# Mutational analysis of an antibody Fv against a Mop domain-containing protein

The target was a Mop domain-containing protein from unclassified Hydrogenophaga, possibly a single domain of it.

Target sequence: MVWVQLRTPGGASLTASVTRESADLLGLAPGLEVLALCKATAVTVLSAARVATAVKGDAAAQRCSLEGRVERVAKGADRDEVVLALEVGGHWVGFAPHPSTARVGSRAVATMPYAAFVVGLVG

Starting Fv, with each chain numbered sequentially: VH: EVQLVESGGGLVQPGRSLTLSCGASGFTFSEKAMHWVRQAPGKGLEWVSGINDDGSDTGYADSVKGRFIISRDNAKNSLYLHMRSLTAEDTALYYCAKRRGFLMYFFSRADYWGQGTLVTVSS VL: QSVLTQPPSVSAAPGQKVAISCSGSTSNIGSEDVSWYQQFPGTAPKLLLYDNFNRPSGIPDRFSGSKSGTSATLGITGLQTGDEAVYFCSTWDDSLDVGLFGGGTKLTVL

Predicted structure:
Amino acid sequence: MVWVQLRTPGGASLTASVTRESADLLGLAPGLEVLALCKATAVTVLSAARVATAVKGDAAAQRCSLEGRVERVAKGADRDEVVLALEVGGHWVGFAPHPSTARVGSRAVATMPYAAFVVGLVG
Amino acid sequence: EVQLVESGGGLVQPGRSLTLSCGASGFTFSEKAMHWVRQAPGKGLEWVSGINDDGSDTGYADSVKGRFIISRDNAKNSLYLHMRSLTAEDTALYYCAKRRGFLMYFFSRADYWGQGTLVTVSS
Amino acid sequence: QSVLTQPPSVSAAPGQKVAISCSGSTSNIGSEDVSWYQQFPGTAPKLLLYDNFNRPSGIPDRFSGSKSGTSATLGITGLQTGDEAVYFCSTWDDSLDVGLFGGGTKLTVL
Repeated sequence: MVWVQLRTPGGASLTASVTRESADLLGLAPGLEVLALCKATAVTVLSAARVATAVKGDAAAQRCSLEGRVERVAKGADRDEVVLALEVGGHWVGFAPHPSTARVGSRAVATMPYAAFVVGLVG
Repeated sequence: EVQLVESGGGLVQPGRSLTLSCGASGFTFSEKAMHWVRQAPGKGLEWVSGINDDGSDTGYADSVKGRFIISRDNAKNSLYLHMRSLTAEDTALYYCAKRRGFLMYFFSRADYWGQGTLVTVSS
Repeated sequence: QSVLTQPPSVSAAPGQKVAISCSGSTSNIGSEDVSWYQQFPGTAPKLLLYDNFNRPSGIPDRFSGSKSGTSATLGITGLQTGDEAVYFCSTWDDSLDVGLFGGGTKLTVL
């Protein structure tokens, strides 16, 4: 597996885990513009009060973390769909597990595994 | 324009206490994590302490833990460092630094620094 | 003794390039984003790169960053005499629960 460092247009830093074959086939190199896709169901949204255990130690291993503020919440049966406006710019979608304190305007962190990304070429 | 102005430094005897202040302007202080970083004369940078945007969590370097207390007053746009039981090893220029984010954990985004206030601990 | 290890100094001629390394561990560089600071004598540090490779506004693209495993690298191309400074890497350590700086690397442009 190869770790690829990505920057979003909004300024967020992400790491994607891809196979060496995929990296070679796509011609991945510094400066290349790519599309990175992540299923919203692979993104966990945590309130600021719960984030310490999720971003420390083994729980943080090979995971990205993005700070944001809740812009929208859609209630679900066992988790809520949350849209974050990221601190660095842009938006991110994920799921807040119950019990959840996510509500519009609250601070939250989106976390997702490096392996949750699919990387492809633009165009 | 972002401005951070440290004050309260000076010459103190070992074993005494001192409180540093940092006045902030040009940004929404209550939305950003803040840090104290020090630099002994002729030496490198040492992180001292950090505090979340709302003061909900704090952190300390081992060298100051139990002796220093970081605090903030978001109504006054002010950051403080209360230093007790000072020793010669605490002699340094103390910088106030603003983080581009609300959690003190990710010290990777200290985007604005003050000019520092000098603390000299000597008999 | 810094947890993050940098070479104490590097040098190269104007117009050339250098790489400044920063070695850490899985609990810091391996898990957390790295920033780089530039410090000229008698001045406060200035954020040069954040989140491993992002440049703040006003930092020219001849400054670049990367990380691999538990190591980070600051690259500087087209060296100018005005680049002479001390360069510090920085990150958070998840096990120690503290912010870290490397010991600093003094760049000399000959």

All structures and outcomes below reflect how a predictive model saw the interface, and none was measured in a laboratory.

## CDR-H2, CDR-H3 and the light-chain contacts

Variant 1 combined H:D54E + H:G101K + L:N54Y (H: and L: mark the binder's chains; unprefixed residues are the target's). H:Asp54 had formed a salt bridge with Arg107, H:Gly101 had grazed Glu67 and Glu87, and L:Asn54 had rested against Arg7 while hydrogen bonding to the Gly11 backbone. The variant greatly underperformed the starting design in silico and could not be placed reliably. Lysine may have crowded CDR-H3, although no mutation was isolated.

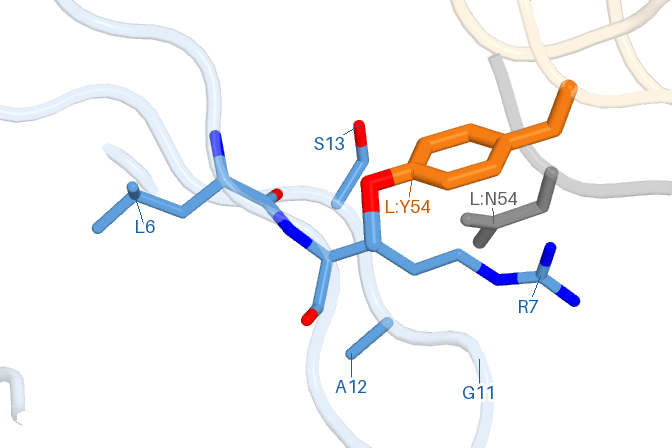
L:N54Y is shown near Arg7, Gly11 and Ser13, with the old side chain gray, the new one orange and target residues blue. The close-ups each come from a single predicted structure, whose polar contacts are dashed; the discussion ignores those that don't recur across predictions.

Variant 2 carried H:D54G + H:F102Y + L:D33E. Besides removing the Arg107 partner H:Asp54, it altered H:Phe102, which lay against Glu67, Gly68, Glu87 and Arg107 and made a backbone hydrogen bond to Glu67. L:Asp33 had no consistent contact. It also underperformed by a wide margin, with no dependable binding mode. The enclosed phenylalanine site may have lacked room for a hydroxyl.

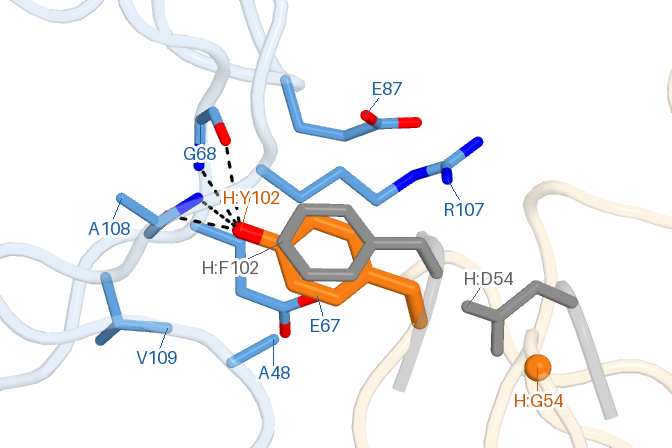
H:F102Y and H:D54G are shown with Glu67, Gly68, Glu87 and Arg107.

Variant 3, L:D33H + L:D94S, replaced the noncontacting L:Asp33 and a CDR-L3 aspartate that leaned on Lys56. It outperformed the starting design in silico and became the parent for subsequent variants. Neither new residue held a lasting contact, but H:Glu31 now met Arg69, H:Arg100 met Val88, and L:Tyr50 hydrogen bonded to the Gly11 backbone. The benefit was probably indirect.

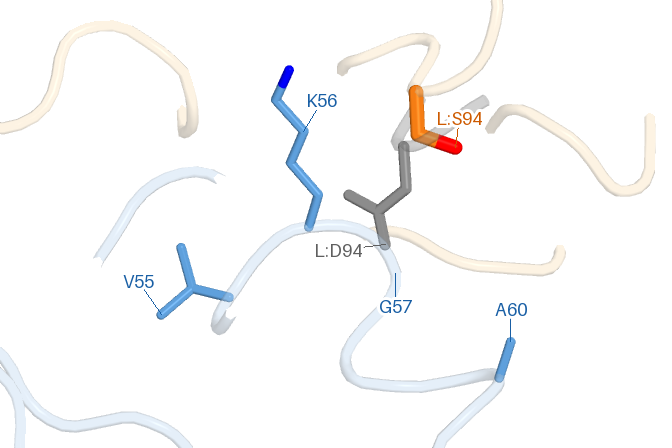
L:D94S is shown beside Val55, Lys56, Gly57 and Ala60.

In variant 4, H:Y105F + L:Y50F + L:D51N, H:Tyr105 had contacted Ala52 and Lys56, framework residue L:Tyr50 had bonded to Gly11, and L:Asp51 had hydrogen bonded to Ser13. The combination underperformed the parent. H:Phe105 lay against Ala52 and Val55, L:Phe50 only brushed Gly11, and L:Asn51 touched Ser13 without a hydrogen bond. L:Asn54 also lost its bond to Ser13, so these conservative changes may together have cost too much polar contact.

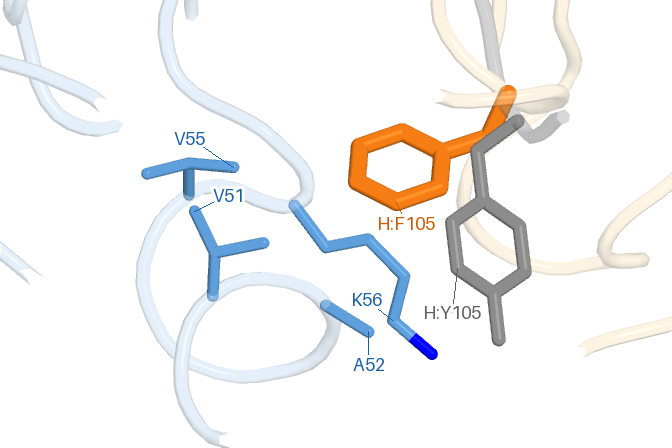
H:Y105F is shown against Val51, Ala52, Val55 and Lys56.

## Charged residues and the CDR-H1 edge

Variant 5, H:E31D + H:R109A, shortened the glutamate paired with Arg69 and removed an arginine in marginal contact with Glu67 and Val88. It severely underperformed in silico, and its placement was uncertain. H:Arg109 had formed a salt bridge with Glu67 in the starting design and may have supported CDR-H3, though the shorter acid could also have contributed.

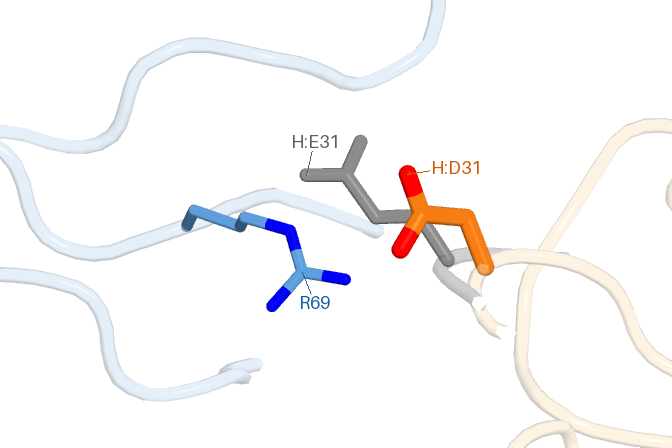
H:E31D is shown next to Arg69.

Variant 6 introduced H:K32R + L:N54D. H:Lys32 had paired with Glu87, while L:Asn54 had contacted Arg7 and hydrogen bonded to Ser13. The result underperformed the parent. H:Arg32 kept the salt bridge and L:Asp54 kept the hydrogen bond, but the latter no longer lay against Arg7. The H:Leu103–Glu67 and H:Tyr105–Lys56 packing and the L:Tyr50–Gly11 bond also disappeared, suggesting a wider loosening of the fit.

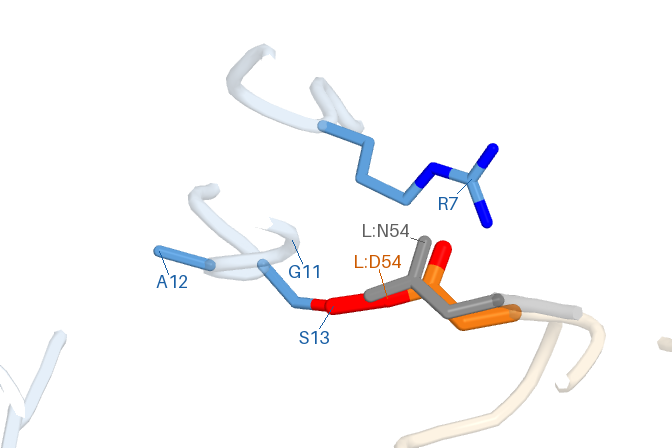
L:N54D is shown with Arg7, Gly11, Ala12 and Ser13.

## CDR-L1 and the surface around Val55

Variant 7 comprised L:G30L + L:E32R + L:H33D, the last a reversion. L:Gly30 had skimmed Ala59 and Ala60, L:Glu32 had hydrogen bonded to the Gly57 backbone, and L:His33 had no stable partner. This variant outperformed the parent in silico and replaced it.

L:Leu30 reached Trp3, and L:Arg32 lay along Val55 and bonded to its backbone, while L:Asp33 remained free. H:Tyr105 gained Val55 and H:Phe106 gained Ser65 and Glu67, although the H:Leu103–Glu67, H:Tyr105–Ala52 and L:Tyr50–Gly11 interactions diminished. A new hydrophobic contact and a long hydrogen-bond donor plausibly anchored CDR-L1 together.

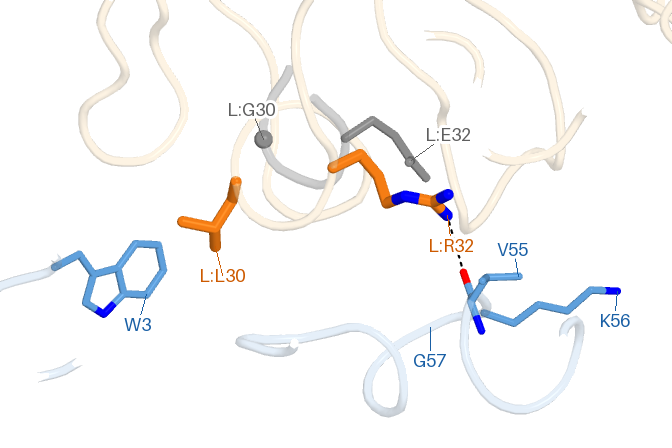
L:E32R and L:G30L are shown with Trp3, Val55, Lys56 and Gly57.

Variant 8 was H:E31Q + H:F102R + H:F106T. H:Glu31 was by then only near Arg69, whereas H:Phe102 occupied its site between Glu67 and Arg107, and H:Phe106 covered Val55, Ser65, Glu67 and Val109. It heavily underperformed, and no credible complex emerged. Losing both rings probably stripped central packing, and the new arginine would have faced the like-charged Arg107.

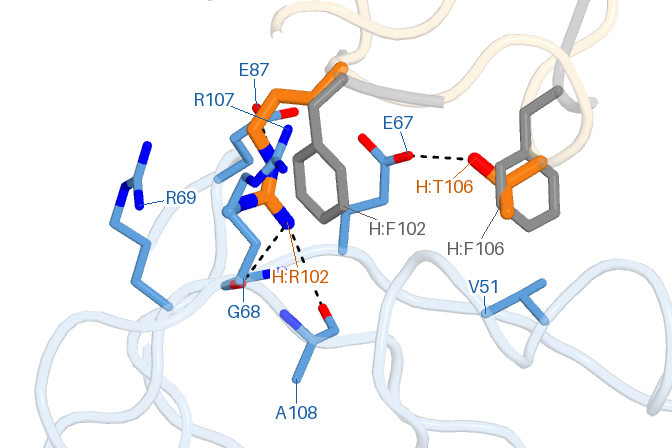
H:F102R and H:F106T are shown near Val51, Glu67, Glu87 and Arg107.

Variant 9, L:R32W + L:S94L, replaced the arginine bonded to the Val55 backbone and a serine that now touched Lys56. In silico, it underperformed the parent. L:Trp32 still contacted Val55 but made no hydrogen bond, and L:Leu94 scarcely reached Val55 and Lys56. L:Asn54 regained Ser13, but H:Phe106 lost Val55 and L:Phe53 lost Leu6. The added bulk apparently fitted poorly.

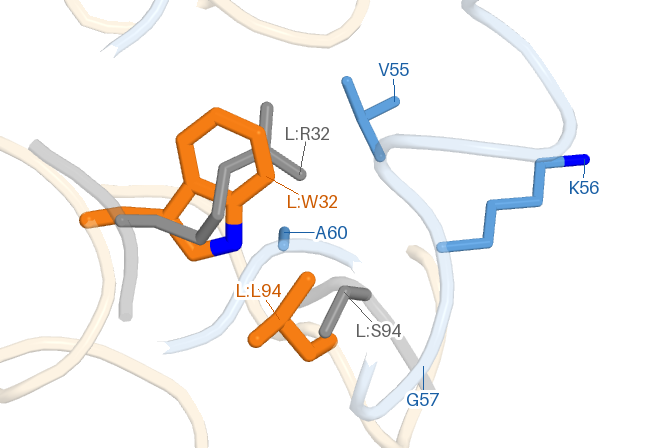
L:S94L and L:R32W are shown beside Val55, Lys56, Gly57 and Ala60.

## The flanks around Arg7, Trp3 and Arg107

Variant 10 paired H:N52E + L:N54F. H:Asn52 had sat at the fringe of Arg107, and L:Asn54 had contacted Arg7 and bonded to the Gly11 backbone. The pair underperformed, even though H:Glu52 formed a salt bridge with Arg107. L:Phe54 moved to Gln5 and Ser13, and H:Tyr105 regained Ala52, but the H:Phe102–Glu87, H:Leu103–Val51 and L:Phe53–Arg7 contacts were lost. Exchanging a hydrogen-bonding amide for a ring may have shifted the Fv unfavorably.

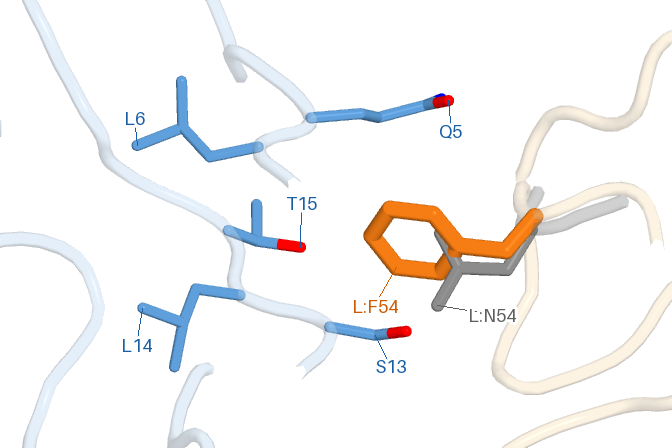
L:N54F is shown near Gln5, Leu6 and Ser13, with the parent superimposed on the variant's pose.

Variant 11, L:L30F + L:Y50Q + L:D97L, changed the leucine against Trp3, a tyrosine no longer in contact, and the aspartate paired with Lys56. It performed on a par with the parent, which was retained. L:Phe30 still met Trp3, L:Gln50 stayed free, and L:Leu97 rested on Lys56, while L:Arg32 lost its Val55 hydrogen bond. Nonpolar contact may have offset the missing polar interactions.

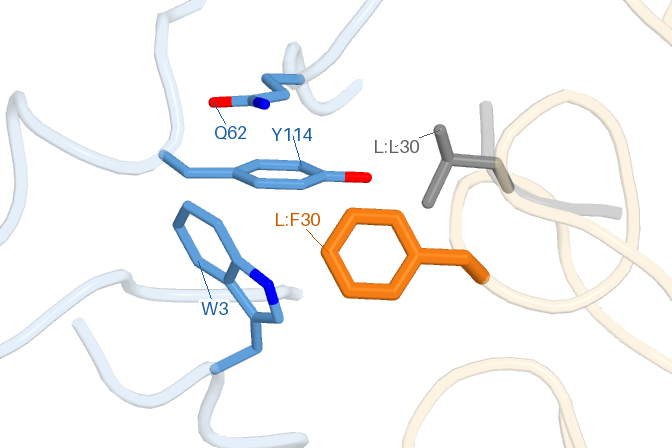
L:L30F is shown with Trp3, Gln62 and Tyr114.

## CDR-H3 and the surface around Glu67

Variant 12 made H:R100V + H:G101K + H:F106L. H:Arg100 had contacted Val88, H:Gly101 had lightly touched Glu67, and H:Phe106 had spanned the surface from Val55 to Val109. The variant underperformed drastically in silico, leaving the binding mode unresolved. This echoed the earlier variants that altered H:Gly101 or H:Phe106, consistent with a need for glycine's compactness or flexibility and for a broad ring, though neither was tested alone.

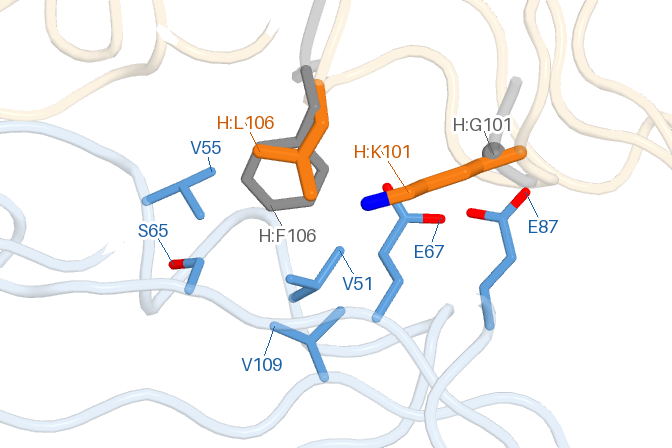
H:F106L and H:G101K are shown near Val55, Ser65, Glu67, Glu87 and Val109.

## CDR-H2 and neighboring positions

In variant 13, H:S56N + L:D51Q, H:Ser56 had been peripheral to Arg107, and L:Asp51 had contacted Ser13 with a hydrogen bond through its backbone. It roughly matched the parent and was not carried forward. H:Asn56 grazed Ala49, and L:Gln51 stayed against Ser13 without the bond. The H:Arg100–Val88 and H:Phe102–Glu87 contacts lapsed, evidently at little net cost.

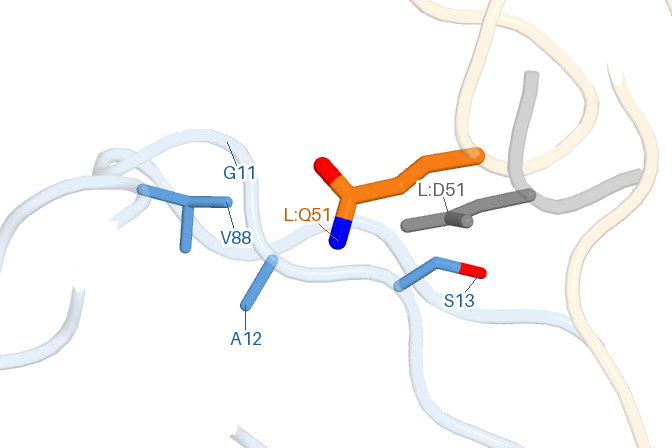
L:D51Q is shown with Gly11, Ala12, Ser13 and Val88.

Variant 14, H:E31W + H:D54R + L:D97R, replaced the glutamate near Arg69 and the aspartates paired with Arg107 and Lys56. It underperformed in silico. H:Trp31 lay against Arg69 and H:Leu103 regained packing with Glu67, but H:Phe106 lost Val55. H:Arg54 now sat beside Arg107 and L:Arg97 beside Lys56, making charge repulsion a likely cause.

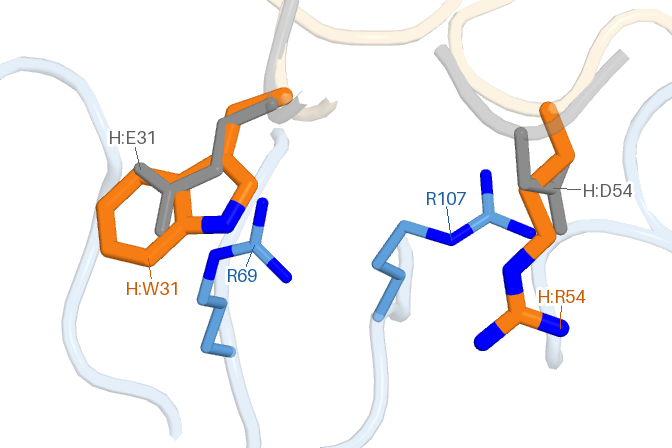
H:D54R and H:E31W are shown with Arg69 and Arg107.

Variant 15, H:D54M + H:R100Y, removed the same Arg107 partner along with the arginine against Val88. It neither outperformed nor underperformed the parent, which again remained. H:Met54 hardly engaged Arg107, while H:Tyr100 covered Glu87 and Val88. H:Phe102 gained Val109, H:Leu103 gained Glu67 and H:Tyr105 gained Ala52, but H:Phe106 lost Ser65, Glu67 and Val109. The H:Asp54 salt bridge thus appeared dispensable, at least with this redistributed packing.

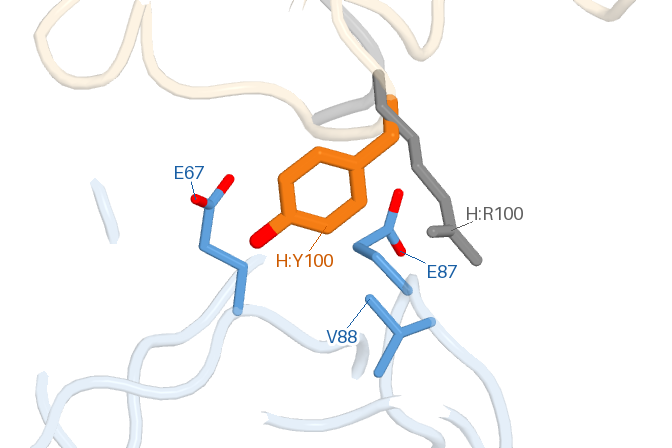
H:R100Y is shown beside Glu67, Glu87 and Val88.

## The Val55 helix, CDR-L3 and CDR-L2

Variant 16 contained H:E31P + H:D54E + H:Y105N. H:Glu31 had bordered Arg69, H:Asp54 had paired with Arg107, and H:Tyr105 had rested on the helical residues Val51 and Val55. This combination underperformed the parent. H:Glu54 preserved the salt bridge, but H:Pro31 made no lasting contact and H:Asn105 only brushed Ala52. Although H:Leu103 gained Glu67, H:Phe106 lost Val55 and Val109, and H:Arg100 lost Val88. A small polar side chain was probably poor cover for the nonpolar helix face.

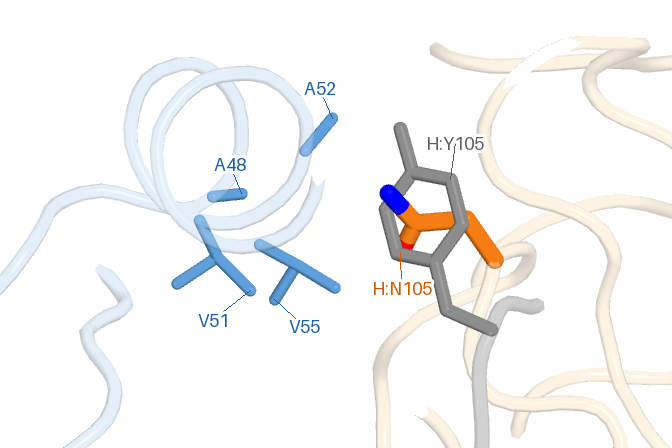
H:Y105N is shown against Ala48, Val51, Ala52 and Val55.

Variant 17 was L:F53D + L:S94V. L:Phe53 had lain across Gln5, Leu6 and Arg7, and L:Ser94 had touched Lys56. It outperformed the parent by a large margin in silico and was adopted.

L:Asp53 formed a salt bridge with Arg7. L:Val94 nestled against Ala60 and Ala61 and made a main-chain hydrogen bond with the Gly57 backbone. L:Leu30 extended to Gln62 and Tyr114, and L:Ser31 bonded to the Gln62 backbone, while the H:Arg100–Val88 and H:Leu103–Val51 contacts were lost. Charge pairing and a compact hydrophobic side chain, where leucine had found little purchase, probably seated the light chain more closely. Their separate contributions were not resolved.

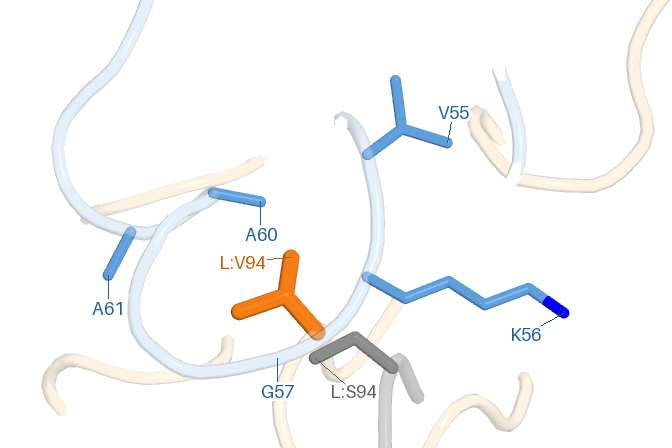
L:S94V is shown with Lys56, Gly57, Ala60 and Ala61.

## The overall interface and the target's preferences

Variant 17 was the best design overall, far outperforming the start in silico with a confidently predicted interface. It carried L:G30L + L:E32R + L:F53D + L:D94V, and its heavy chain was unchanged.

Final sequence: VH: EVQLVESGGGLVQPGRSLTLSCGASGFTFSEKAMHWVRQAPGKGLEWVSGINDDGSDTGYADSVKGRFIISRDNAKNSLYLHMRSLTAEDTALYYCAKRRGFLMYFFSRADYWGQGTLVTVSS VL: QSVLTQPPSVSAAPGQKVAISCSGSTSNILSRDVSWYQQFPGTAPKLLLYDNDNRPSGIPDRFSGSKSGTSATLGITGLQTGDEAVYFCSTWDVSLDVGLFGGGTKLTVL

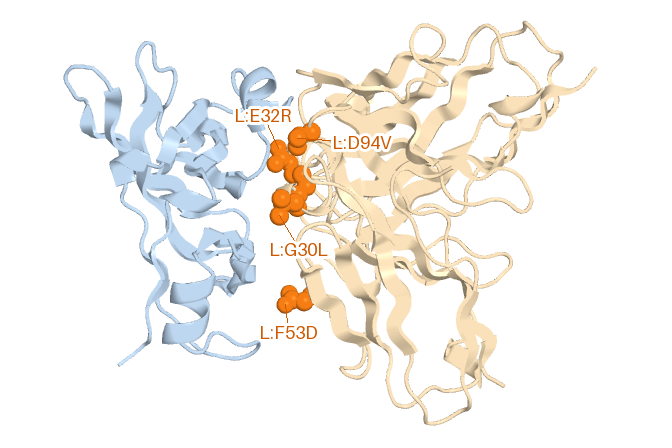
The final complex is shown with the target pale blue, the binder pale orange and side chains that differ from the start as orange spheres.

The predictions favored an intact CDR-H3 around Glu67, with H:Arg99 supplying a salt bridge and H:Phe102 and H:Leu103 supplying backbone hydrogen bonds. They favored phenylalanine at H:102 and H:106, and tyrosine at H:105 against the helix. Every variant altering H:Gly101, H:Phe102, H:Phe106 or H:Arg109 lost a reliable pose, although always with other mutations present.

On the light chain, the predictions favored a hydrophobic residue at L:30 against Trp3, Gln62 and Tyr114, arginine at L:32 reaching the Val55 backbone, and a compact valine at L:94 beside Ala60 and Ala61. Acidic residues suited the target's basic side chains: L:Asp53 faced Arg7, H:Asp53 and H:Asp54 faced Arg107, and H:Asp57 and L:Asp97 faced Lys56. Neutral replacements at H:54 and L:97 could be tolerated. The combinations to avoid, on these predictions, were those that put positive charge opposite Arg107 and Lys56, added bulk at both L:32 and L:94, or replaced L:Asn54.